Target, a bacterial Hsp20/alpha crystallin family protein: MDGPATTDYRDGVKLRIRGDSLRLRLTRGEVQQLRTTGRVSASTQFGARTLEYVLCSADVDAAQARFEGDCIEVTLPRSLANTWADTEQVGIEAEQGVLRLLIEKDFQCLAPRAGEEDSDTFPHPDADSGASC

Starting minibinder: SYSPLSAFRRPVKQEILELLREKSPDPAEFDGIEPEQFDVDIERLKDATPDHPAGTNRLVMTTTDEAGRTRETAYYLYTEDGRFIIKRELLRQQ

All structures and outcomes described here are computed predictions, and none has been confirmed by experiment.

## Mutant 1: V12F, K23F, D41E

What V12F, K23F and D41E do to predicted binding is weaken it greatly, so the starting design stays. In the binder's first helix, V12 rests against target I17, F67 and I72, and phenylalanine reaches target L15 and L51 as well. F23 adds target G47 to an existing contact with F46. On the first strand, E41 trades salt bridges to target R16 and R18 for one to R23. Binder F8, E15 and I16 each lose a contact, which suggests that the added bulk unsettles the helix, though no substitution is tested alone.

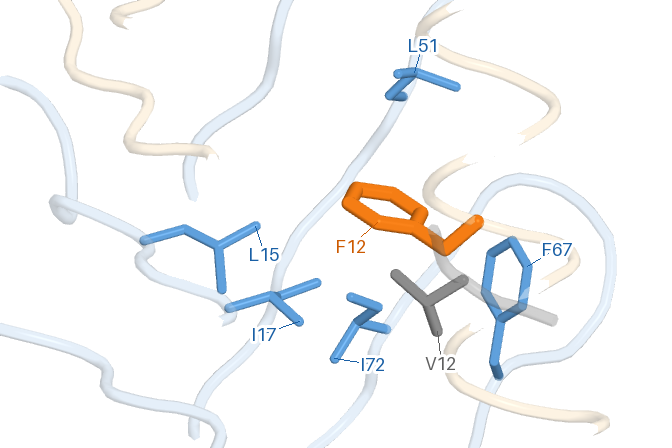
V12F, with the old side chain in gray, the new one in orange, and target L15, I17, L51, F67 and I72 in blue. Here and below, any dashes link polar atoms that lie close in one sampled model; some don't hold up in repeat predictions, and the text doesn't count them.

## Mutant 2: E15T, L45F

E15T with L45F probably improves binding, according to the prediction, and both are carried forward. Helix residue E15 forms a salt bridge with target R49 but also lies close to the negative charge of target D70. Threonine gives up both and keeps the contact with target F67, so relief of repulsion may outweigh the lost bridge. Strand position 45 has no steady target contact with either side chain.

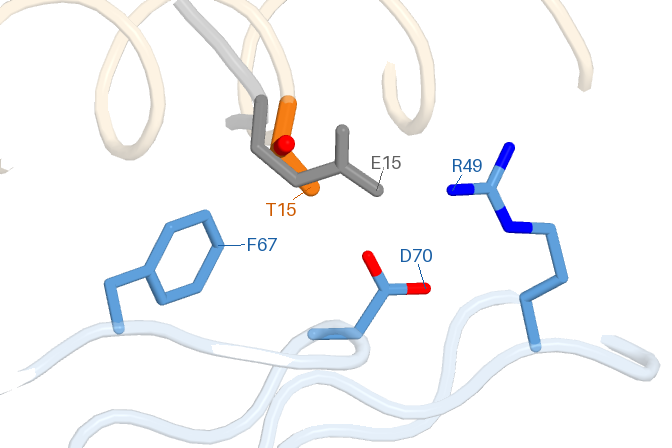
E15T beside target R49, F67 and D70.

## Mutant 3: K13L, K23A

With K13L and K23A, the binder's predicted affinity rises, making this the best design so far. Both helix positions keep their partners, target I17 for 13 and target F46 for 23. These are hydrophobic and plausibly prefer nonpolar neighbors to lysines, although the two effects cannot be separated. Binder E22 also settles against target R49, while binder R9 loses its salt bridge to target D20.

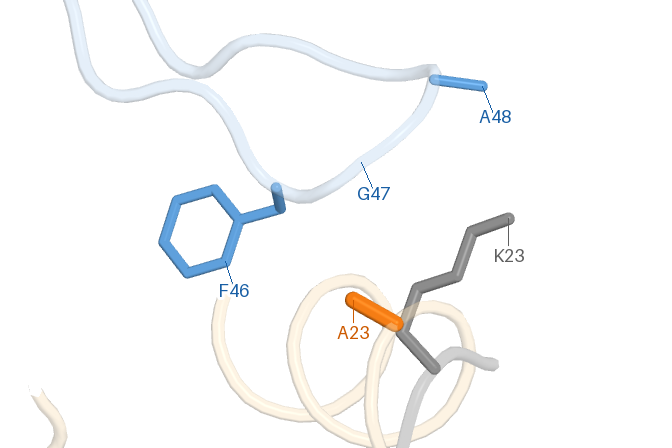
K23A beside target F46, G47 and A48.

## Mutant 4: E18P, L59K

Next to the best design so far, the E18P and L59K mutant is predicted to bind far worse, and it is dropped. Proline removes the salt bridge from position 18 to target R49 and may distort the helix, as binder E22 loses R49 too. On the second strand, L59 lies against target F46. Lysine adds hydrogen bonds to target T44 and the Q45 backbone, but puts a charge beside the F46 ring. Either change could be costly.

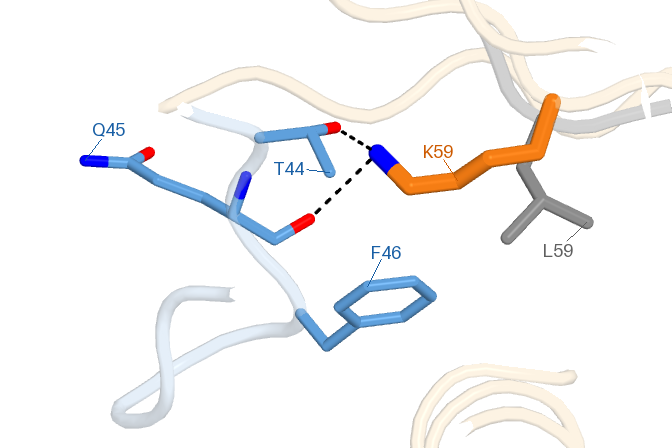
L59K with target T44, Q45 and F46.

## Mutant 5: P4V, L20V

The P4V and L20V substitutions leave predicted affinity about the same and are not kept. Loop residue P4 only grazes target V98, so little is at stake when valine loses that contact. In the helix, V20 still reaches target F46 as leucine does, suggesting that a smaller hydrophobic side chain is enough.

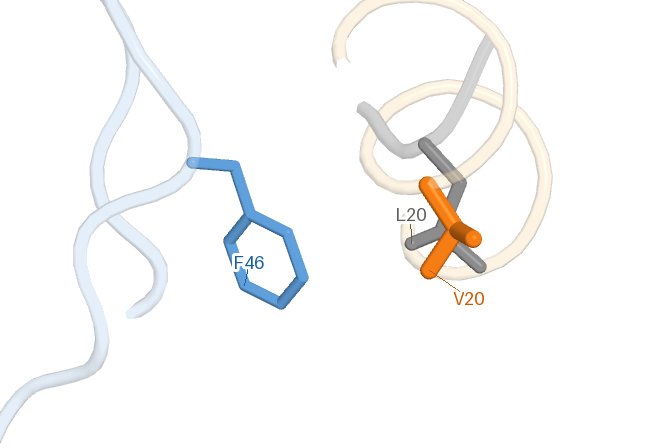
L20V next to target F46.

## Mutant 6: F8D, D41Y

Predicted affinity with F8D and D41Y shows no real departure from the best design so far, which stays. Helix residue F8 nestles among target L22, A65, R66, F67, I72 and L99, and aspartate loses all of these. Y41 lies against target K14 and R16, giving up the salt bridges to R16 and R18. The binder shifts, however: its Y2 meets target E68, and its L5 forms a backbone hydrogen bond with target A65. This new placement may offset the losses.

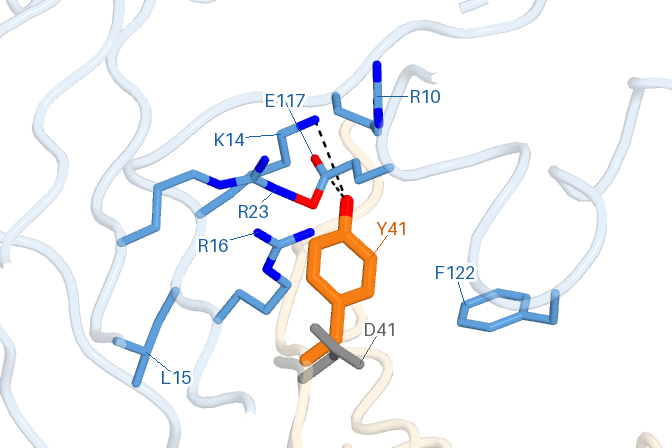
D41Y with nearby target residues, including K14, R16 and R23.

## Mutant 7: T15I, L59F

What T15I and L59F are predicted to do is weaken binding, and neither is kept. Position 15 still touches target F67 and position 59 still touches target F46, while binder V12 loses target I17. The larger side chains find no new partners and may fit less comfortably, but the contacts do not clearly explain the decline.

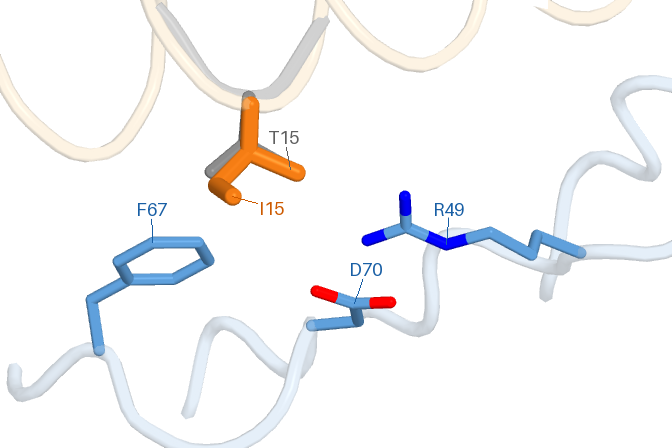
T15I beside target R49, F67 and D70.

## Mutant 8: E22W, K46S

E22W with K46S probably makes no difference to modelled binding, and the pair is set aside. Tryptophan stays against target R49 but cannot form glutamate's salt bridge, and binder E18 loses its bridge to R49 too. Loop residue K46 leans on target Y9 and shares a backbone hydrogen bond with it, whereas serine only brushes Y9 and R10. These interactions appear dispensable here.

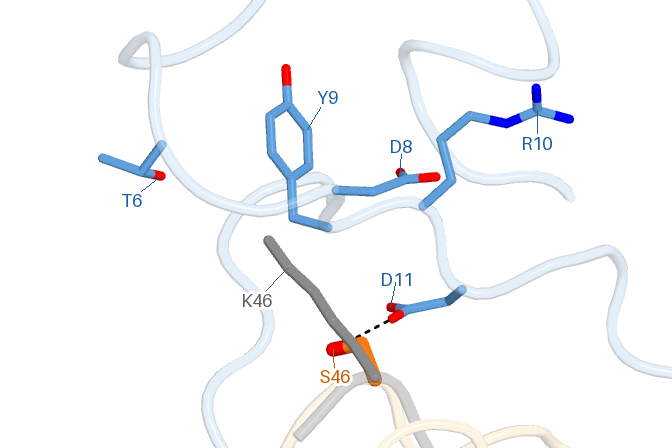
K46S near target D8, Y9, R10 and D11.

## Mutant 9: L5M, P11D, E18V

With L5M, P11D and E18V, predicted affinity holds steady, and none is adopted. Loop residue L5 contacts target D20 and V98, while methionine merely skims D20. In the helix, D11 keeps proline's contact with target F67, and V18 reduces a salt bridge with target R49 to a faint touch. These positions seem to tolerate varied chemistry.

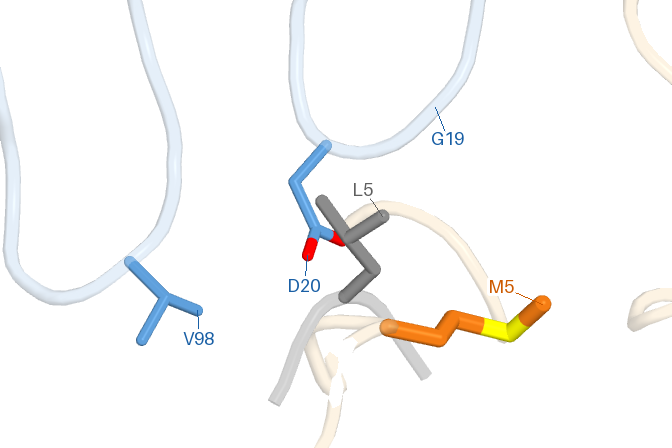
L5M near target G19, D20 and V98.

## Mutant 10: R9E, D47R, F84I

Next to the best design so far, the R9E, D47R and F84I mutant is expected to bind about equally well, and it is not retained. Helix residue R9 hydrogen-bonds to the backbone of target G19, whereas glutamate bonds to that of S21 and meets D20 and L99. Loop residue 47 loses its slight contact with target Y9. On the fourth strand, I84 keeps target Q45 and G47 but misses F46. Gains and losses may balance, or all may be small.

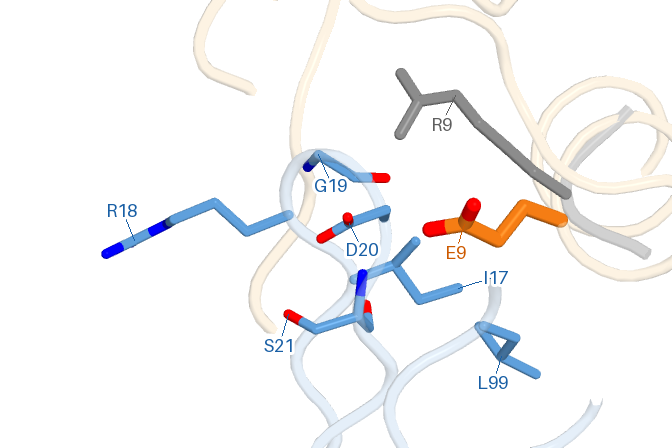
R9E with target G19, D20, S21 and L99.

## Mutant 11: V12I, E22L

The V12I and E22L substitutions have little effect on computed affinity and are left out. Isoleucine meets the same target residues as valine (I17, F67 and I72), so there seems to be room for one more carbon. L22 lies along target R49 without a salt bridge, again suggesting that position 22 does not need its charge.

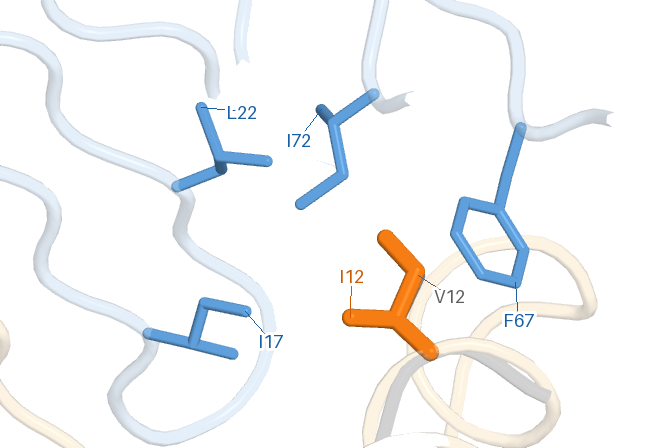
V12I among target I17, L22, F67 and I72.

## Mutant 12: L5K, K46F

Predicted affinity with L5K and K46F is level with the best design so far, which is unchanged. K5 keeps leucine's contacts with target D20 and V98. F46 in the binder loses lysine's backbone hydrogen bond to target Y9 and hardly reaches that residue, so the aromatic ring apparently finds nothing useful to stack on.

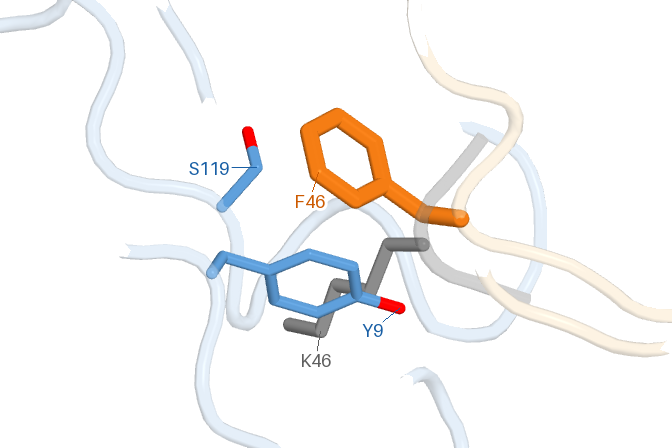
K46F near target Y9 and S119, with the old binder laid onto the new pose.

## Mutant 13: L13S, D47I, F84W

What L13S, D47I and F84W do to predicted binding is leave it much as it is, and they are not carried forward. Serine retains little of leucine's contact with target I17, while I47 sits more fully on target Y9 than aspartate does. W84 covers target Q45, F46 and G47 just as phenylalanine does, and binder S6 gains a hydrogen bond to target D20. A loss in the helix could be masked by gains in the loops.

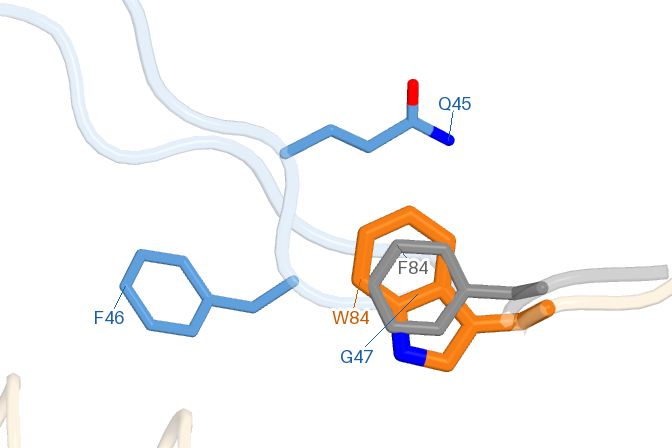
F84W against target Q45, F46 and G47.

## Mutant 14: P4Y, R44K

P4Y with R44K probably leaves modelled binding unchanged, and neither is kept. Tyrosine loses proline's glancing contact with target V98. At the end of the first strand, R44 forms a backbone hydrogen bond with target D11, while lysine only brushes target Y9, R10, D11 and S43. That bond seems to contribute little.

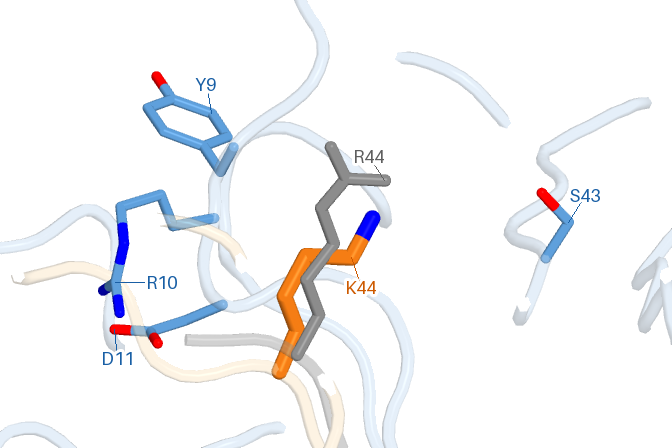
R44K near target Y9, R10, D11 and S43.

## Mutant 15: F8L, L19T, E22D

With F8L, L19T and E22D, predicted affinity falls, and the mutant is dropped. All three helix side chains shrink: L8 no longer reaches target L22 or I72, T19 keeps target F46 but loses R49, and D22 loses R49 as well. Binder A23 also parts from target F46. Thinner packing along the helix is a likely cause. Since mutant 6 tolerates the loss of F8, albeit in a shifted pose, position 8 cannot simply be blamed.

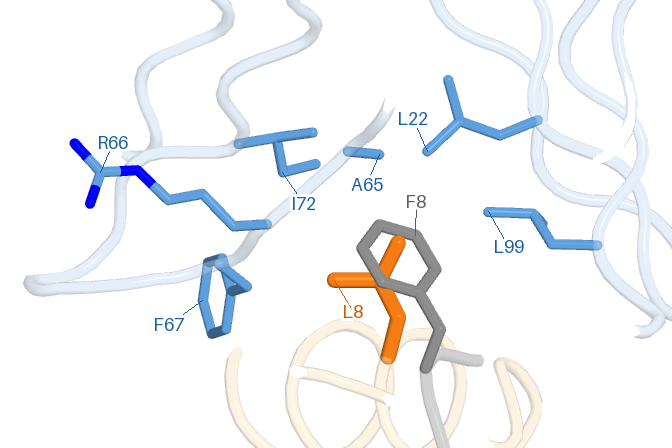
F8L among target L22, A65, R66, F67, I72 and L99.

## Mutant 16: R9G, D47L, D81G

Next to the best design so far, the R9G, D47L and D81G mutant is predicted to bind better, and all three are carried forward. Arginine's hydrogen bond to target G19 gives way to one from the G9 backbone to target D20. Binder S6 also bonds to D20 and binder L5 meets target G19, perhaps because glycine allows a closer approach, although binder V12 and V40 lose side-chain contact with target I17.

Where D47 only grazes target Y9, leucine rests on both Y9 and G115. Loop position 81 has no steady contact before or after. Mutant 13 also places a hydrophobic residue on Y9 without a net gain, so the benefit may depend on the combination.

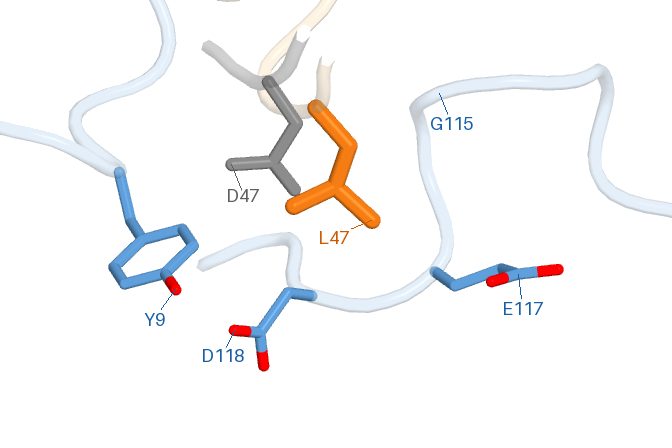
D47L with target Y9, G115, E117 and D118.

## Mutant 17: D41E, F45L

The D41E and F45L substitutions spare predicted affinity without raising it, and are not kept. E41 again swaps salt bridges with target R16 and R18 for one with R23, and position 45 still has no steady partner. In hindsight, this points toward the phenylalanines as the problem in mutant 1 and E15T as the gain in mutant 2, though the backgrounds differ.

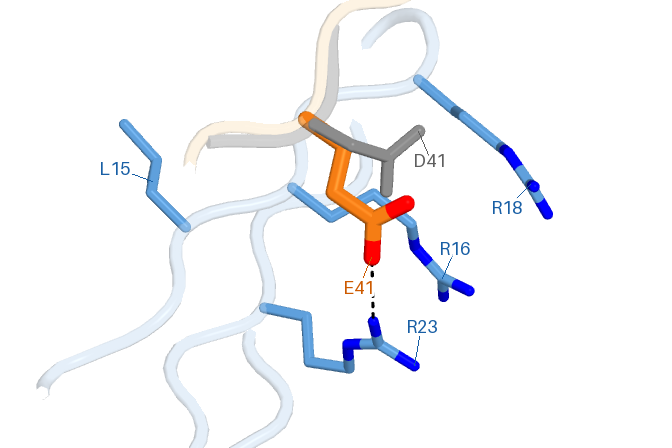
D41E with target L15, R16, R18 and R23.

## Mutant 18: L47Y, F84H

Computed affinity with L47Y and F84H roughly matches that of the best design so far, which stays. Y47 keeps target Y9 but loses G115. H84 gives up target F46 and forms hydrogen bonds to target Q45 and the G47 backbone, so polar contacts may be able to replace some hydrophobic packing at this position.

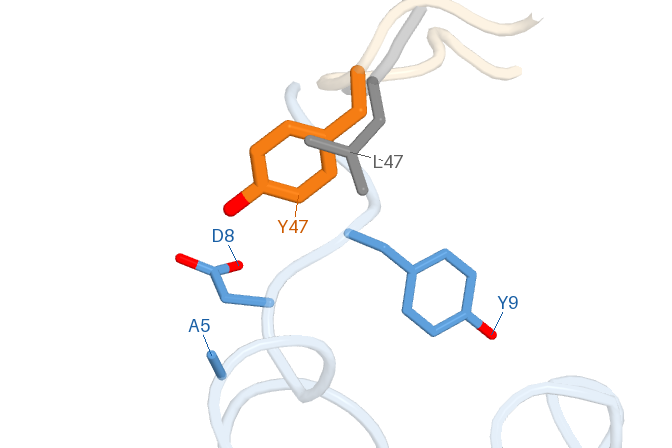
L47Y near target A5, D8 and Y9, with the old binder laid onto the new pose.

## Mutant 19: L13V, I16Y

What L13V and I16Y do to predicted binding is weaken it sharply, and both are discarded. Valine scarcely reaches target I17, leucine's partner. In the middle of the helix, I16 touches only target L51, whereas tyrosine extends to L15, I17 and F46 too. Binder G9 loses its hydrogen bond to target D20, and binder K46 its salt bridge to target D11. A large ring with a polar hydroxyl may crowd this hydrophobic patch, though L13V could share the cost.

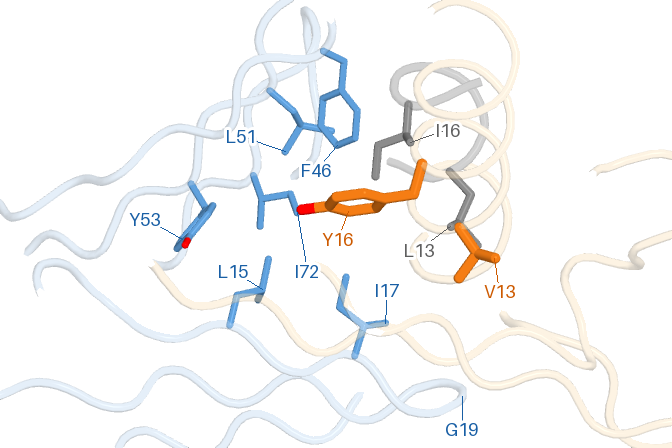
I16Y and L13V with surrounding target residues, including L15, I17, F46 and L51.

## Overall best design

Mutant 16 is the overall best and is predicted to bind far better than the start, with a confidently modelled interface. It carries R9G, K13L, E15T, K23A, L45F, D47L and D81G.

Final sequence: SYSPLSAFGRPVLQTILELLREASPDPAEFDGIEPEQFDVDIERFKLATPDHPAGTNRLVMTTTDEAGRTRETAYYLYTEGGRFIIKRELLRQQ

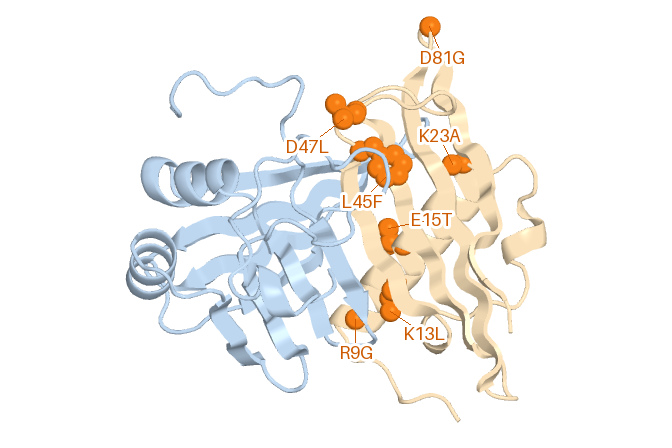
The final complex, with the target in pale blue, the binder in pale orange and side chains that differ from the start as orange spheres.

## What the target wants

The predictions favor a largely nonpolar helix face. Binder F8, V12, L13, T15 and I16 cover the patch around target I17, L51, F67 and I72, while binder L19, L20 and A23 join strand residues L59, L77 and F84 around target F46. Uncharged side chains are favored at 13, 15 and 23, and moderately sized aliphatic ones at 12, 16 and 59.

Alongside, binder V40 and I42 pair backbones with target I17 and L15, and the acidic binder residues D39, D41 and E43 meet target R18, R16 and K14. At the edges, the best combination has glycine at 9 near target D20 and leucine at 47 on target Y9. Binder positions 4, 5, 46 and 84 accept varied side chains.

The changes to avoid, each seen only alongside others, are aromatic rings at 12, 16, 23 or 59, lysine at 59, proline at 18, and shortening 8, 19 and 22 together. The predictions favor side chains that fit the available space over larger ones that simply touch more of the target.